Q: What surface does this minibinder cover on its target, an ACB domain-containing protein? Here are the sequences.

Target: MPSAEFEEKAKAVSNLKTRPDDDALLKLYGLYKQATVGDNNTDKPGMFDLKGKYKWQAWKDLEGTSQEDAEQQYIAFATELIEKDN

Starting binder, 91 residues: SFESLLNAKEAVPYILYLYEMAMIKLRQGDFDSSLHYFKRAYALYLAKKEYMSPEIVKMLYDRAEEVTSALARYVIHNFVSNVEEFLRDDQ

Backbone model:
């Protein structure tokens, strides 16, 4: 179950002044899903689901990471992005 | 349609040509044309793959994956501007 700090960082990254690069967006997505849901046990997206393709993989790549560890990684990475945005 | 008349042997080089056109259009920044060529290539592949060898099926599928990966990266880079929207679970 995500902590208050996790929820705070998730809200803060939604309000960044500059758009994170593509890889940072995917990392944020993958860690968020791993922290809140756990391992990706969903079917691979269809060939035409273009955004879903990379989102699914970013989450799938974290398979085996505990929800607690994913939460801590998310907090650390989000904090890094927030600090850079200043 | 012309594509529906091709046998599997004729379809393979034509599918590869359509994928190449998709990549060319994408390199030119013409996403709509790129997607159009990709969809034609993939539809033809699906229609003819049962008449192809496993090696050919794998090769064409791998090529389709390369093209969709390029298209997907283009979409993320050019059409996603809102962090909150991107992070939102579409499920």

A: It covers an exposed hydrophobic loop of the target, with Met47, Phe48 and Leu50, and the neighbouring helices. There the target's Leu25, Leu26, Tyr29 and Tyr54 lie among charged residues such as Asp22, Lys53 and Lys55. The binder meets this surface with its second, third and fourth helices and nearby loops. All the structures and changes in binding here are computed, not measured.

Q: What happens with aspartate in place of the binder's Glu65, on helix 3?

A: Predicted binding is about unchanged. The shorter acid keeps the salt bridge to the target's Lys53 but no longer rests against Met47, a contact that seems dispensable. The starting binder remains the best design so far.

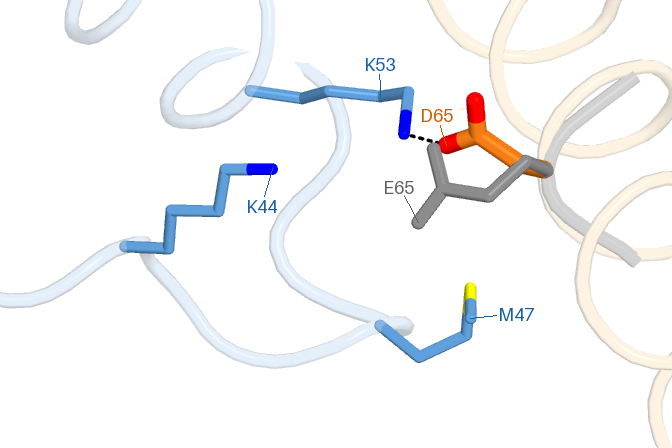
Aspartate (orange) in place of Glu65 (gray), with the target's Lys44, Met47 and Lys53 in blue. In every panel, a dashed line is a polar contact in that particular model; a bond that most other predictions lack is treated as absent in the text.

Q: And methionine in place of Tyr61, a turn earlier?

A: It makes little difference to predicted binding and is not kept. The tyrosine lies against the target's Met47, whereas methionine only grazes it, and the binder's Glu65 loses its contact with Met47 too.

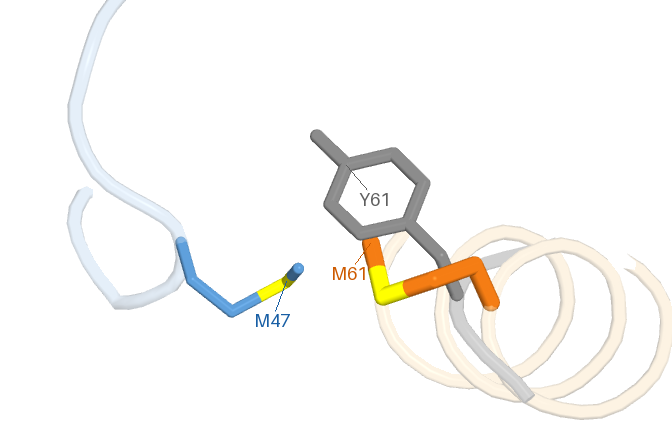
Methionine in place of Tyr61, beside the target's Met47.

Q: What about lysine in place of Ile76, late in helix 3?

A: Predicted binding is greatly reduced. Isoleucine sits against the target's Asp22, Leu26 and Tyr54, with a backbone hydrogen bond to Arg19. The model cannot place the mutant reliably, so its contacts are unknown, but burying a charge in this partly hydrophobic spot is probably costly.

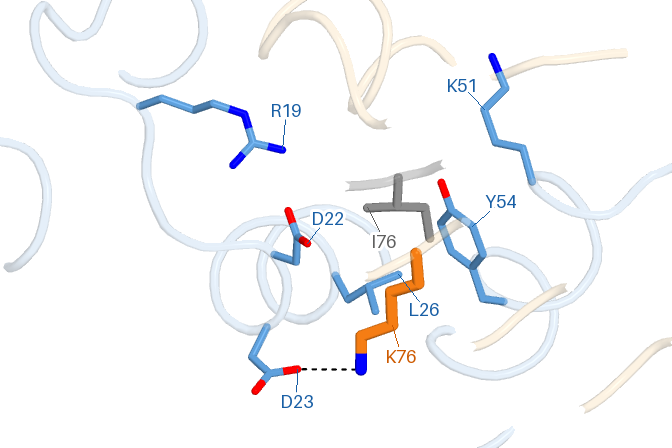
Lysine in place of Ile76, among the target's Arg19, Asp22, Leu26 and Tyr54.

Q: How does lysine in place of Glu65 fare?

A: By the model, it is about as likely to bind as the start, which stays the best design so far. The salt bridge goes, and lysine only brushes the target's Met47 and Lys53, while a few helix 4 contacts shift. That salt bridge appears to contribute little.

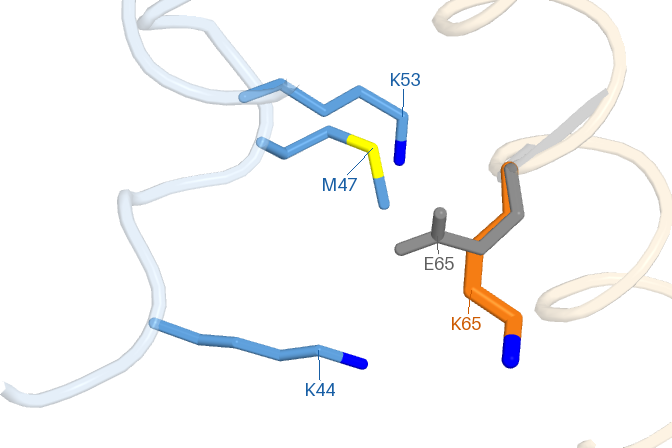
Lysine in place of Glu65, near the target's Lys44, Met47 and Lys53.

Q: Suppose helix 3 has glutamine in place of Arg73 and tyrosine in place of His77?

A: That mutant is far less likely to bind, by the model, and has no dependable docked structure. Originally Arg73 pairs with the target's Asp23 and leans on Tyr54, while His77 hydrogen-bonds to Asp22. Losing partners for these acids may hurt, or the tyrosine may be too large. The pair does not separate the two mutations.

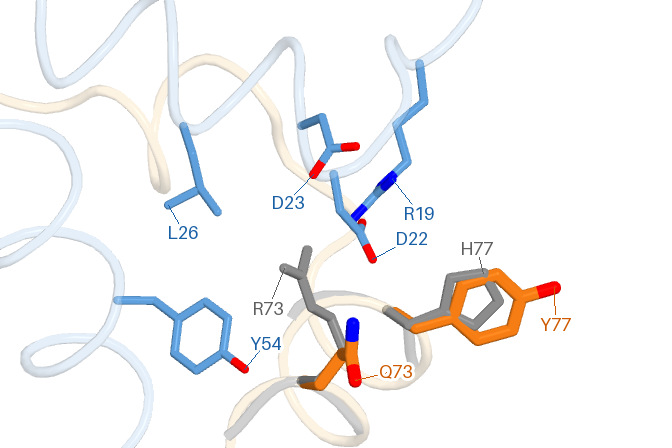
Glutamine and tyrosine in place of Arg73 and His77, with the target's Asp22, Asp23 and Tyr54.

Q: What does threonine in place of Glu84 do, on helix 4?

A: It leaves predicted binding much the same and is set aside. Contact with the target's Ser14 fades. Elsewhere, the binder's Val83 reaches the target's Val13, and its Ile76 leaves the target's Leu26.

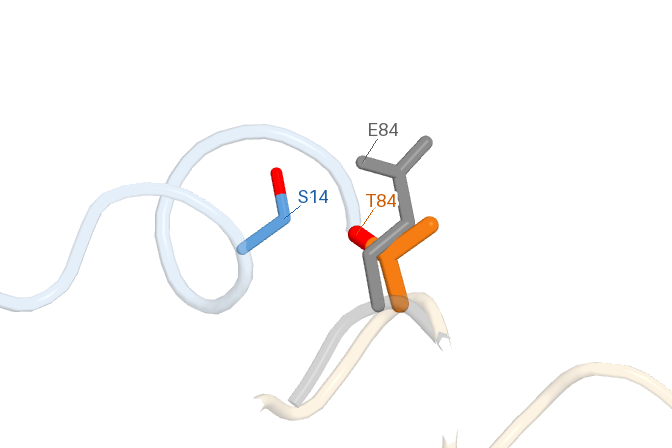
Threonine in place of Glu84, beside the target's Ser14.

Q: And next door, leucine in place of Val83?

A: Predicted binding holds roughly steady, so valine stays. Leucine keeps the contacts with the target's Pro20 and Leu25 and adds Ser14. There seems to be room for a larger hydrophobic side chain, but no reward.

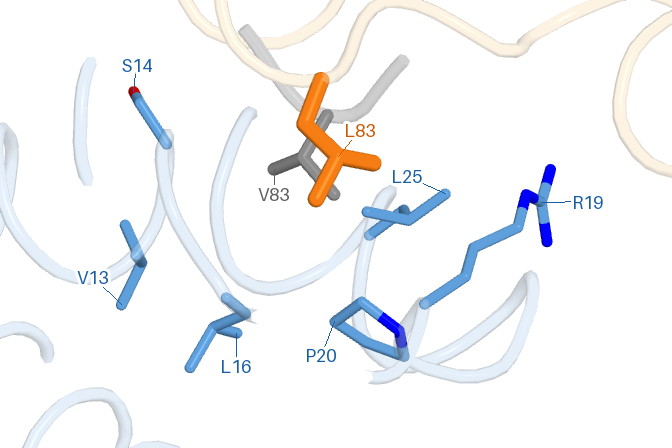
Leucine in place of Val83, with the target's Ser14, Pro20 and Leu25.

Q: What about glutamate in place of Val80, in the loop between helices 3 and 4?

A: Predicted binding is reduced. Valine makes a backbone hydrogen bond to the target's Arg19 and touches Lys51. Although both are positive, glutamate finds no lasting contact, and the binder's Arg73 and His77 lose contacts with the target's Asp23 and Asp22. Valine may help position this whole stretch.

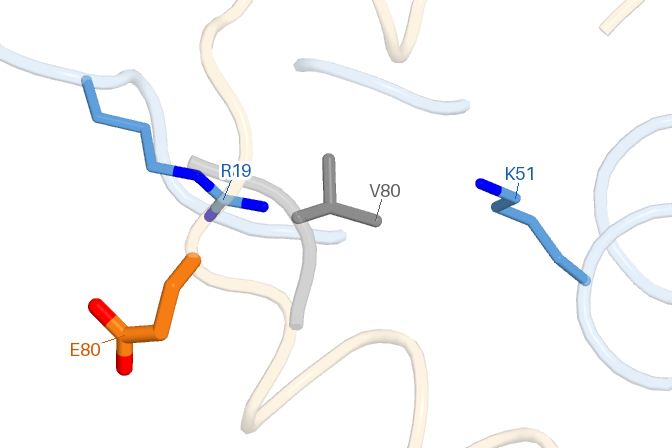
Glutamate in place of Val80, near the target's Arg19 and Lys51.

Q: And threonine in place of Arg73, alone?

A: There is no real change in predicted binding, and the start is retained. Threonine gives up the salt bridge to the target's Asp23 and hydrogen-bonds to Tyr54 instead of leaning on it. Arginine thus looks replaceable, which casts suspicion on the earlier tyrosine at 77 without proving it responsible.

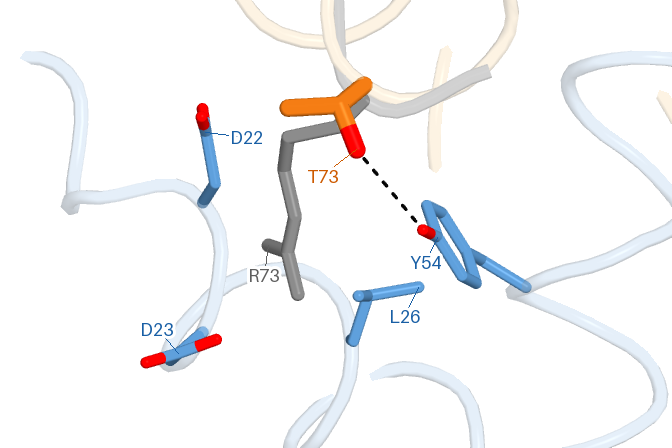
Threonine in place of Arg73, with the target's Asp23 and Tyr54.

Q: What comes of phenylalanine in place of Ser69 with methionine in place of Leu71, both on helix 3?

A: Predicted binding is essentially unchanged, and neither is kept. Phenylalanine retains serine's packing and backbone hydrogen bond with the target's Tyr54 and adds Lys53. Methionine meets the target's Leu50 as leucine does. The binder's Thr68 gains contacts while its Val75 loses one, with no evident net benefit.

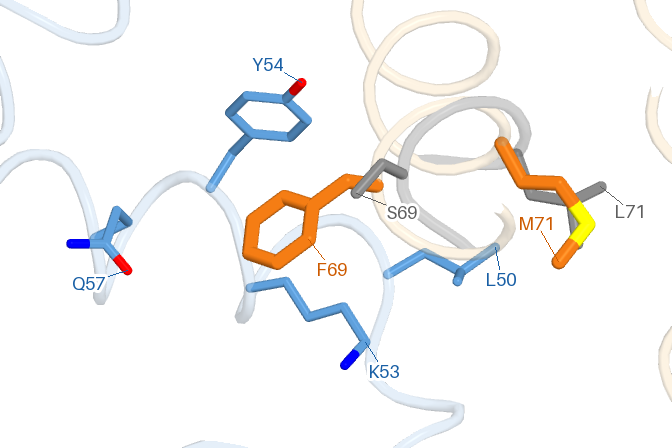
Phenylalanine and methionine in place of Ser69 and Leu71, with the target's Leu50, Lys53 and Tyr54.

Q: How about glycine in place of Ala72, on the same helix?

A: Predicted binding is greatly improved, making this the best design so far. Alanine's methyl group presses on the target's Leu50 and Tyr54, which glycine hardly reaches. Meanwhile the binder's Thr68 gains contact with Leu50 and a hydrogen bond to the target's Lys53. Glycine usually destabilizes a helix, but here it may let the helix settle closer. The previous mutant has the same Thr68 gains, so they alone do not explain the result.

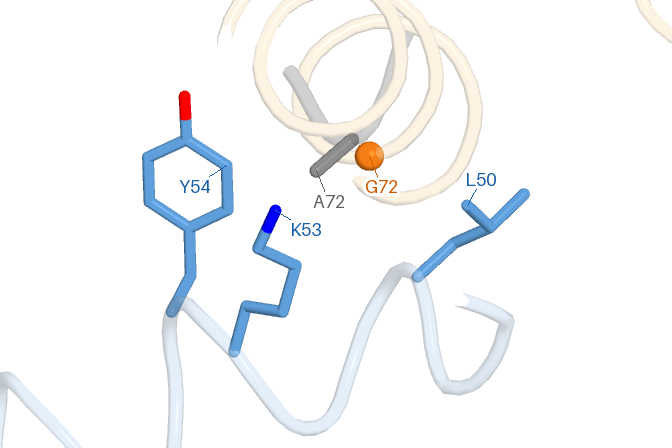
Glycine in place of Ala72, facing the target's Leu50, Lys53 and Tyr54.

Q: With Gly72 kept, what about methionine in place of Phe31 on helix 2 and tryptophan in place of Asp89 in the tail?

A: The model makes this mutant less likely to bind. Methionine mostly loses phenylalanine's contact with the target's Leu50. Asp89, which in this design pairs with the target's Lys51, gives way to a ring that simply lies against that lysine. Either loss could be responsible.

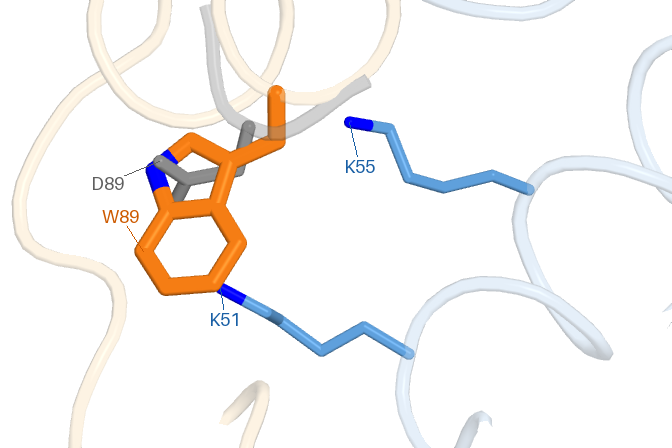
Tryptophan in place of Asp89, near the target's Lys51 and Lys55.

Q: And tryptophan in place of Ser69?

A: Predicted binding improves, and Trp69 joins Gly72 in the best design so far. The backbone hydrogen bond to the target's Tyr54 persists, and the broad ring now covers Lys53 and Tyr54. That packing plausibly outweighs the contacts lost by the binder's Phe31 and Glu65, including the latter's salt bridge.

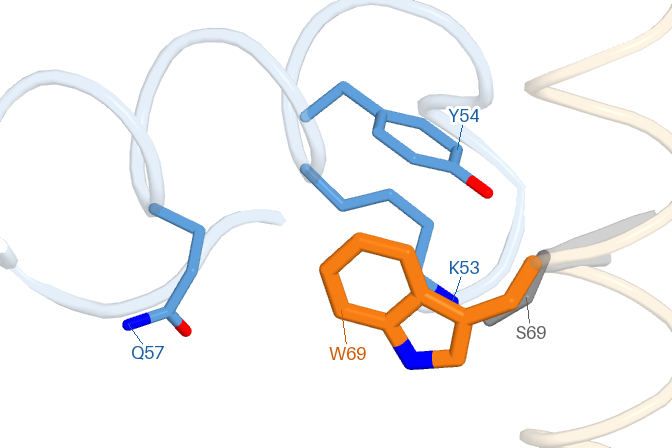
Tryptophan in place of Ser69, with the target's Lys53, Tyr54 and Gln57.

Q: On that design, what does glutamine in place of Val80 do?

A: It reduces predicted binding. Glutamine lies along the target's Arg19, but the backbone hydrogen bonds to that arginine from binder positions 80 and 76 disappear, and one forms from Ser81. The loop seems to rearrange unfavorably even without an added charge.

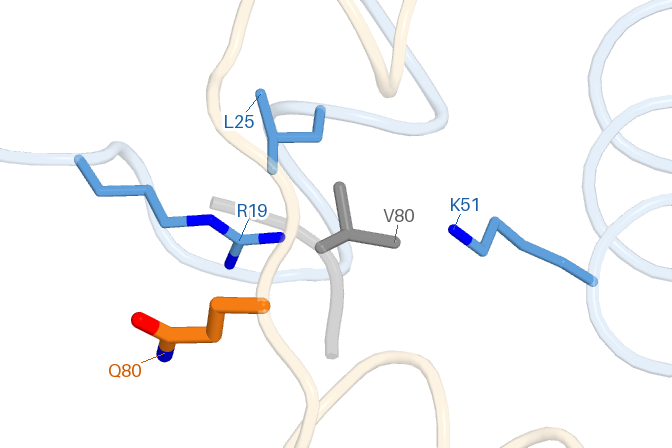
Glutamine in place of Val80, with the target's Arg19, Leu25 and Lys51.

Q: What about tyrosine in place of Thr68, on helix 3?

A: Predicted binding falls sharply. Threonine fits against the target's Met47 and Leu50 and hydrogen-bonds to Lys53. Tyrosine touches Met47 and Lys53 but loses both the hydrogen bond and Leu50, and the binder's Ala64 comes away from Met47. The ring is probably too bulky for so close a fit.

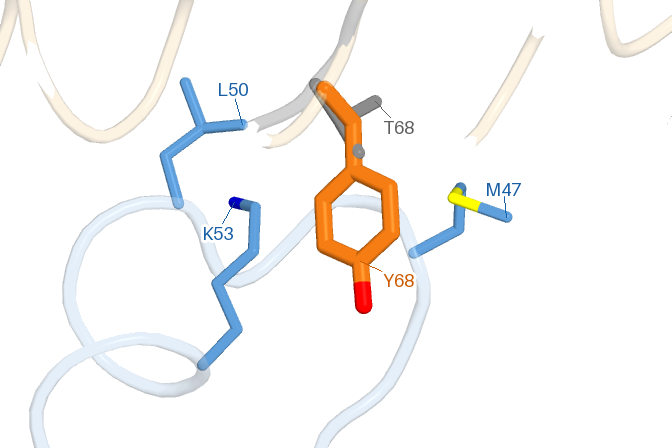
Tyrosine in place of Thr68, among the target's Met47, Leu50 and Lys53.

Q: And leucine in place of Tyr42, on helix 2?

A: Predicted binding stays about level, so tyrosine remains. Leucine holds on to the target's Phe48 but not Met47. New contacts from the binder's Glu65 and Thr68 to that same loop may compensate.

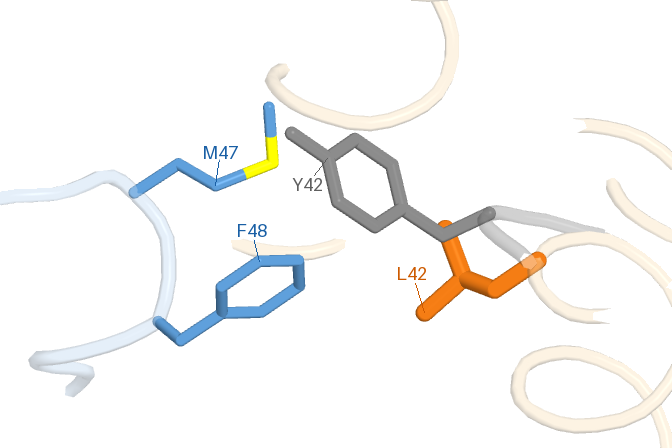
Leucine in place of Tyr42, beside the target's Met47 and Phe48.

Q: What happens with alanine in place of Phe38 on helix 2 and methionine in place of Leu87 on helix 4?

A: This mutant is more likely to bind, by the model, and becomes the best design so far. Leucine touches only the target's Tyr29, whereas the longer, flexible methionine also reaches Leu28 and Tyr32. Alanine still meets the target's Phe48, as the binder's Leu35 now does too. The gain could come from either site or both.

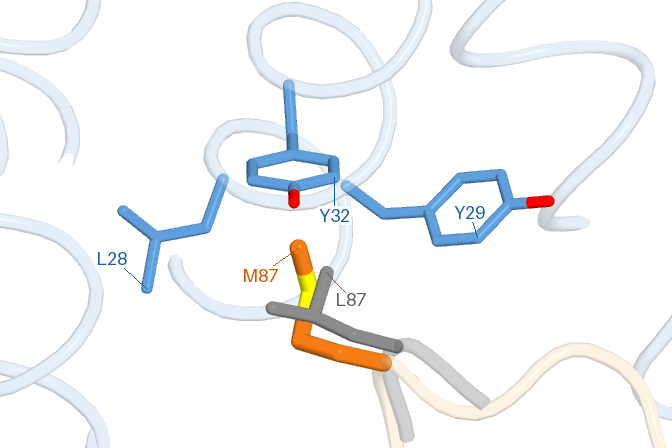
Methionine in place of Leu87, with the target's Leu28, Tyr29 and Tyr32.

Q: Keeping both, what about valine in place of Glu65 and tryptophan in place of Val80?

A: Predicted binding is reduced. Val65 touches the target's Met47 but cannot form the salt bridge to Lys53. Trp80 keeps the backbone hydrogen bond and packs against the target's Arg19 and Leu25, yet the binder's Val75 and Val83 lose contacts. The earlier mutants make position 80 the likelier cause, though this pair does not isolate it.

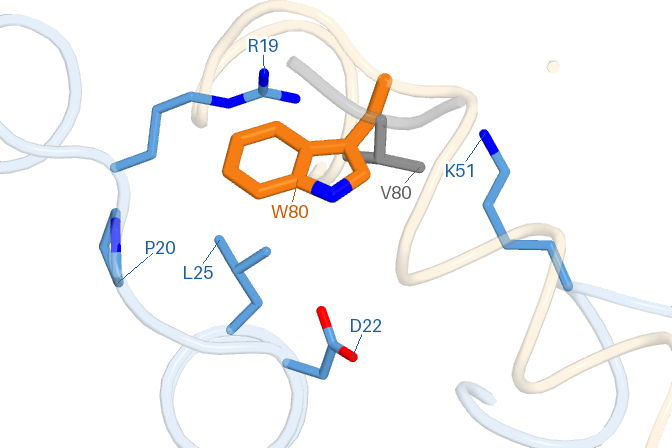
Tryptophan in place of Val80, near the target's Arg19, Pro20 and Leu25.

Q: And phenylalanine in place of Asp89?

A: Predicted binding barely moves, and the mutation is not kept. Here aspartate hydrogen-bonds to the target's Tyr29 and pairs with Lys33, while phenylalanine settles on nothing. The aspartate's partners vary between designs, which suggests a loosely held tail.

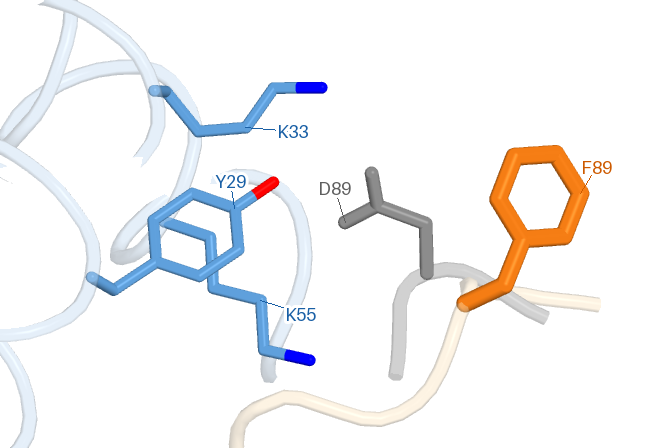
Phenylalanine in place of Asp89, with the target's Tyr29, Lys33 and Lys55.

Q: Which design is best overall?

A: The one with alanine in place of Phe38, tryptophan in place of Ser69, glycine in place of Ala72 and methionine in place of Leu87. Its predicted binding is greatly improved over the start, and its interface is modelled with confidence.

Its sequence is: SFESLLNAKEAVPYILYLYEMAMIKLRQGDFDSSLHYAKRAYALYLAKKEYMSPEIVKMLYDRAEEVTWALGRYVIHNFVSNVEEFMRDDQ

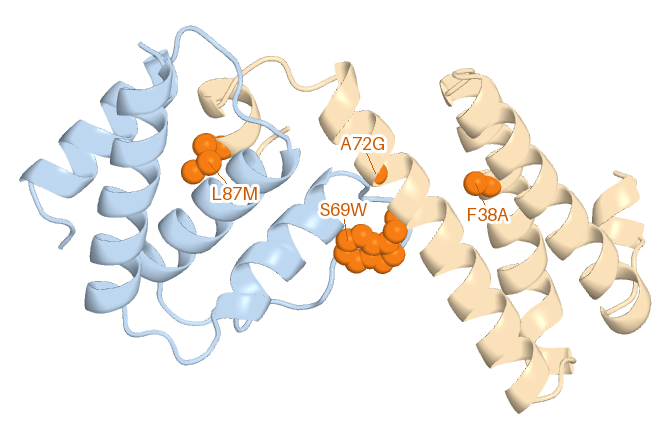
The final complex, with the target pale blue, the binder pale orange and the side chains that differ from the start as orange spheres.

Q: So what does this target want from a binder?

A: The predictions favor a close fit of helix 3 against the target's Leu50, Lys53 and Tyr54. On the binder, that means glycine at 72, a small hydrogen-bonding threonine at 68 and a hydrophobic isoleucine at 76. Tryptophan at 69 helps alongside Gly72, although phenylalanine there, with Met71 and Ala72, brings no gain.

Beyond that helix, they favor valine at binder position 80, beside the target's Arg19, and hydrophobic side chains on helix 4 facing the target's Leu25, Leu28 and Tyr29. The binder's Met87 and Ala38 are supported only as a pair, and keeping its His77 opposite the target's Asp22 is a reasonable precaution.

They disfavor lysine at 76, a bulky ring at 68 and long polar side chains at 80. Salt bridges from binder positions 65, 73 and 89 can each be lost with little predicted effect, so fit at the center of this site appears to matter more than charge pairing around its rim.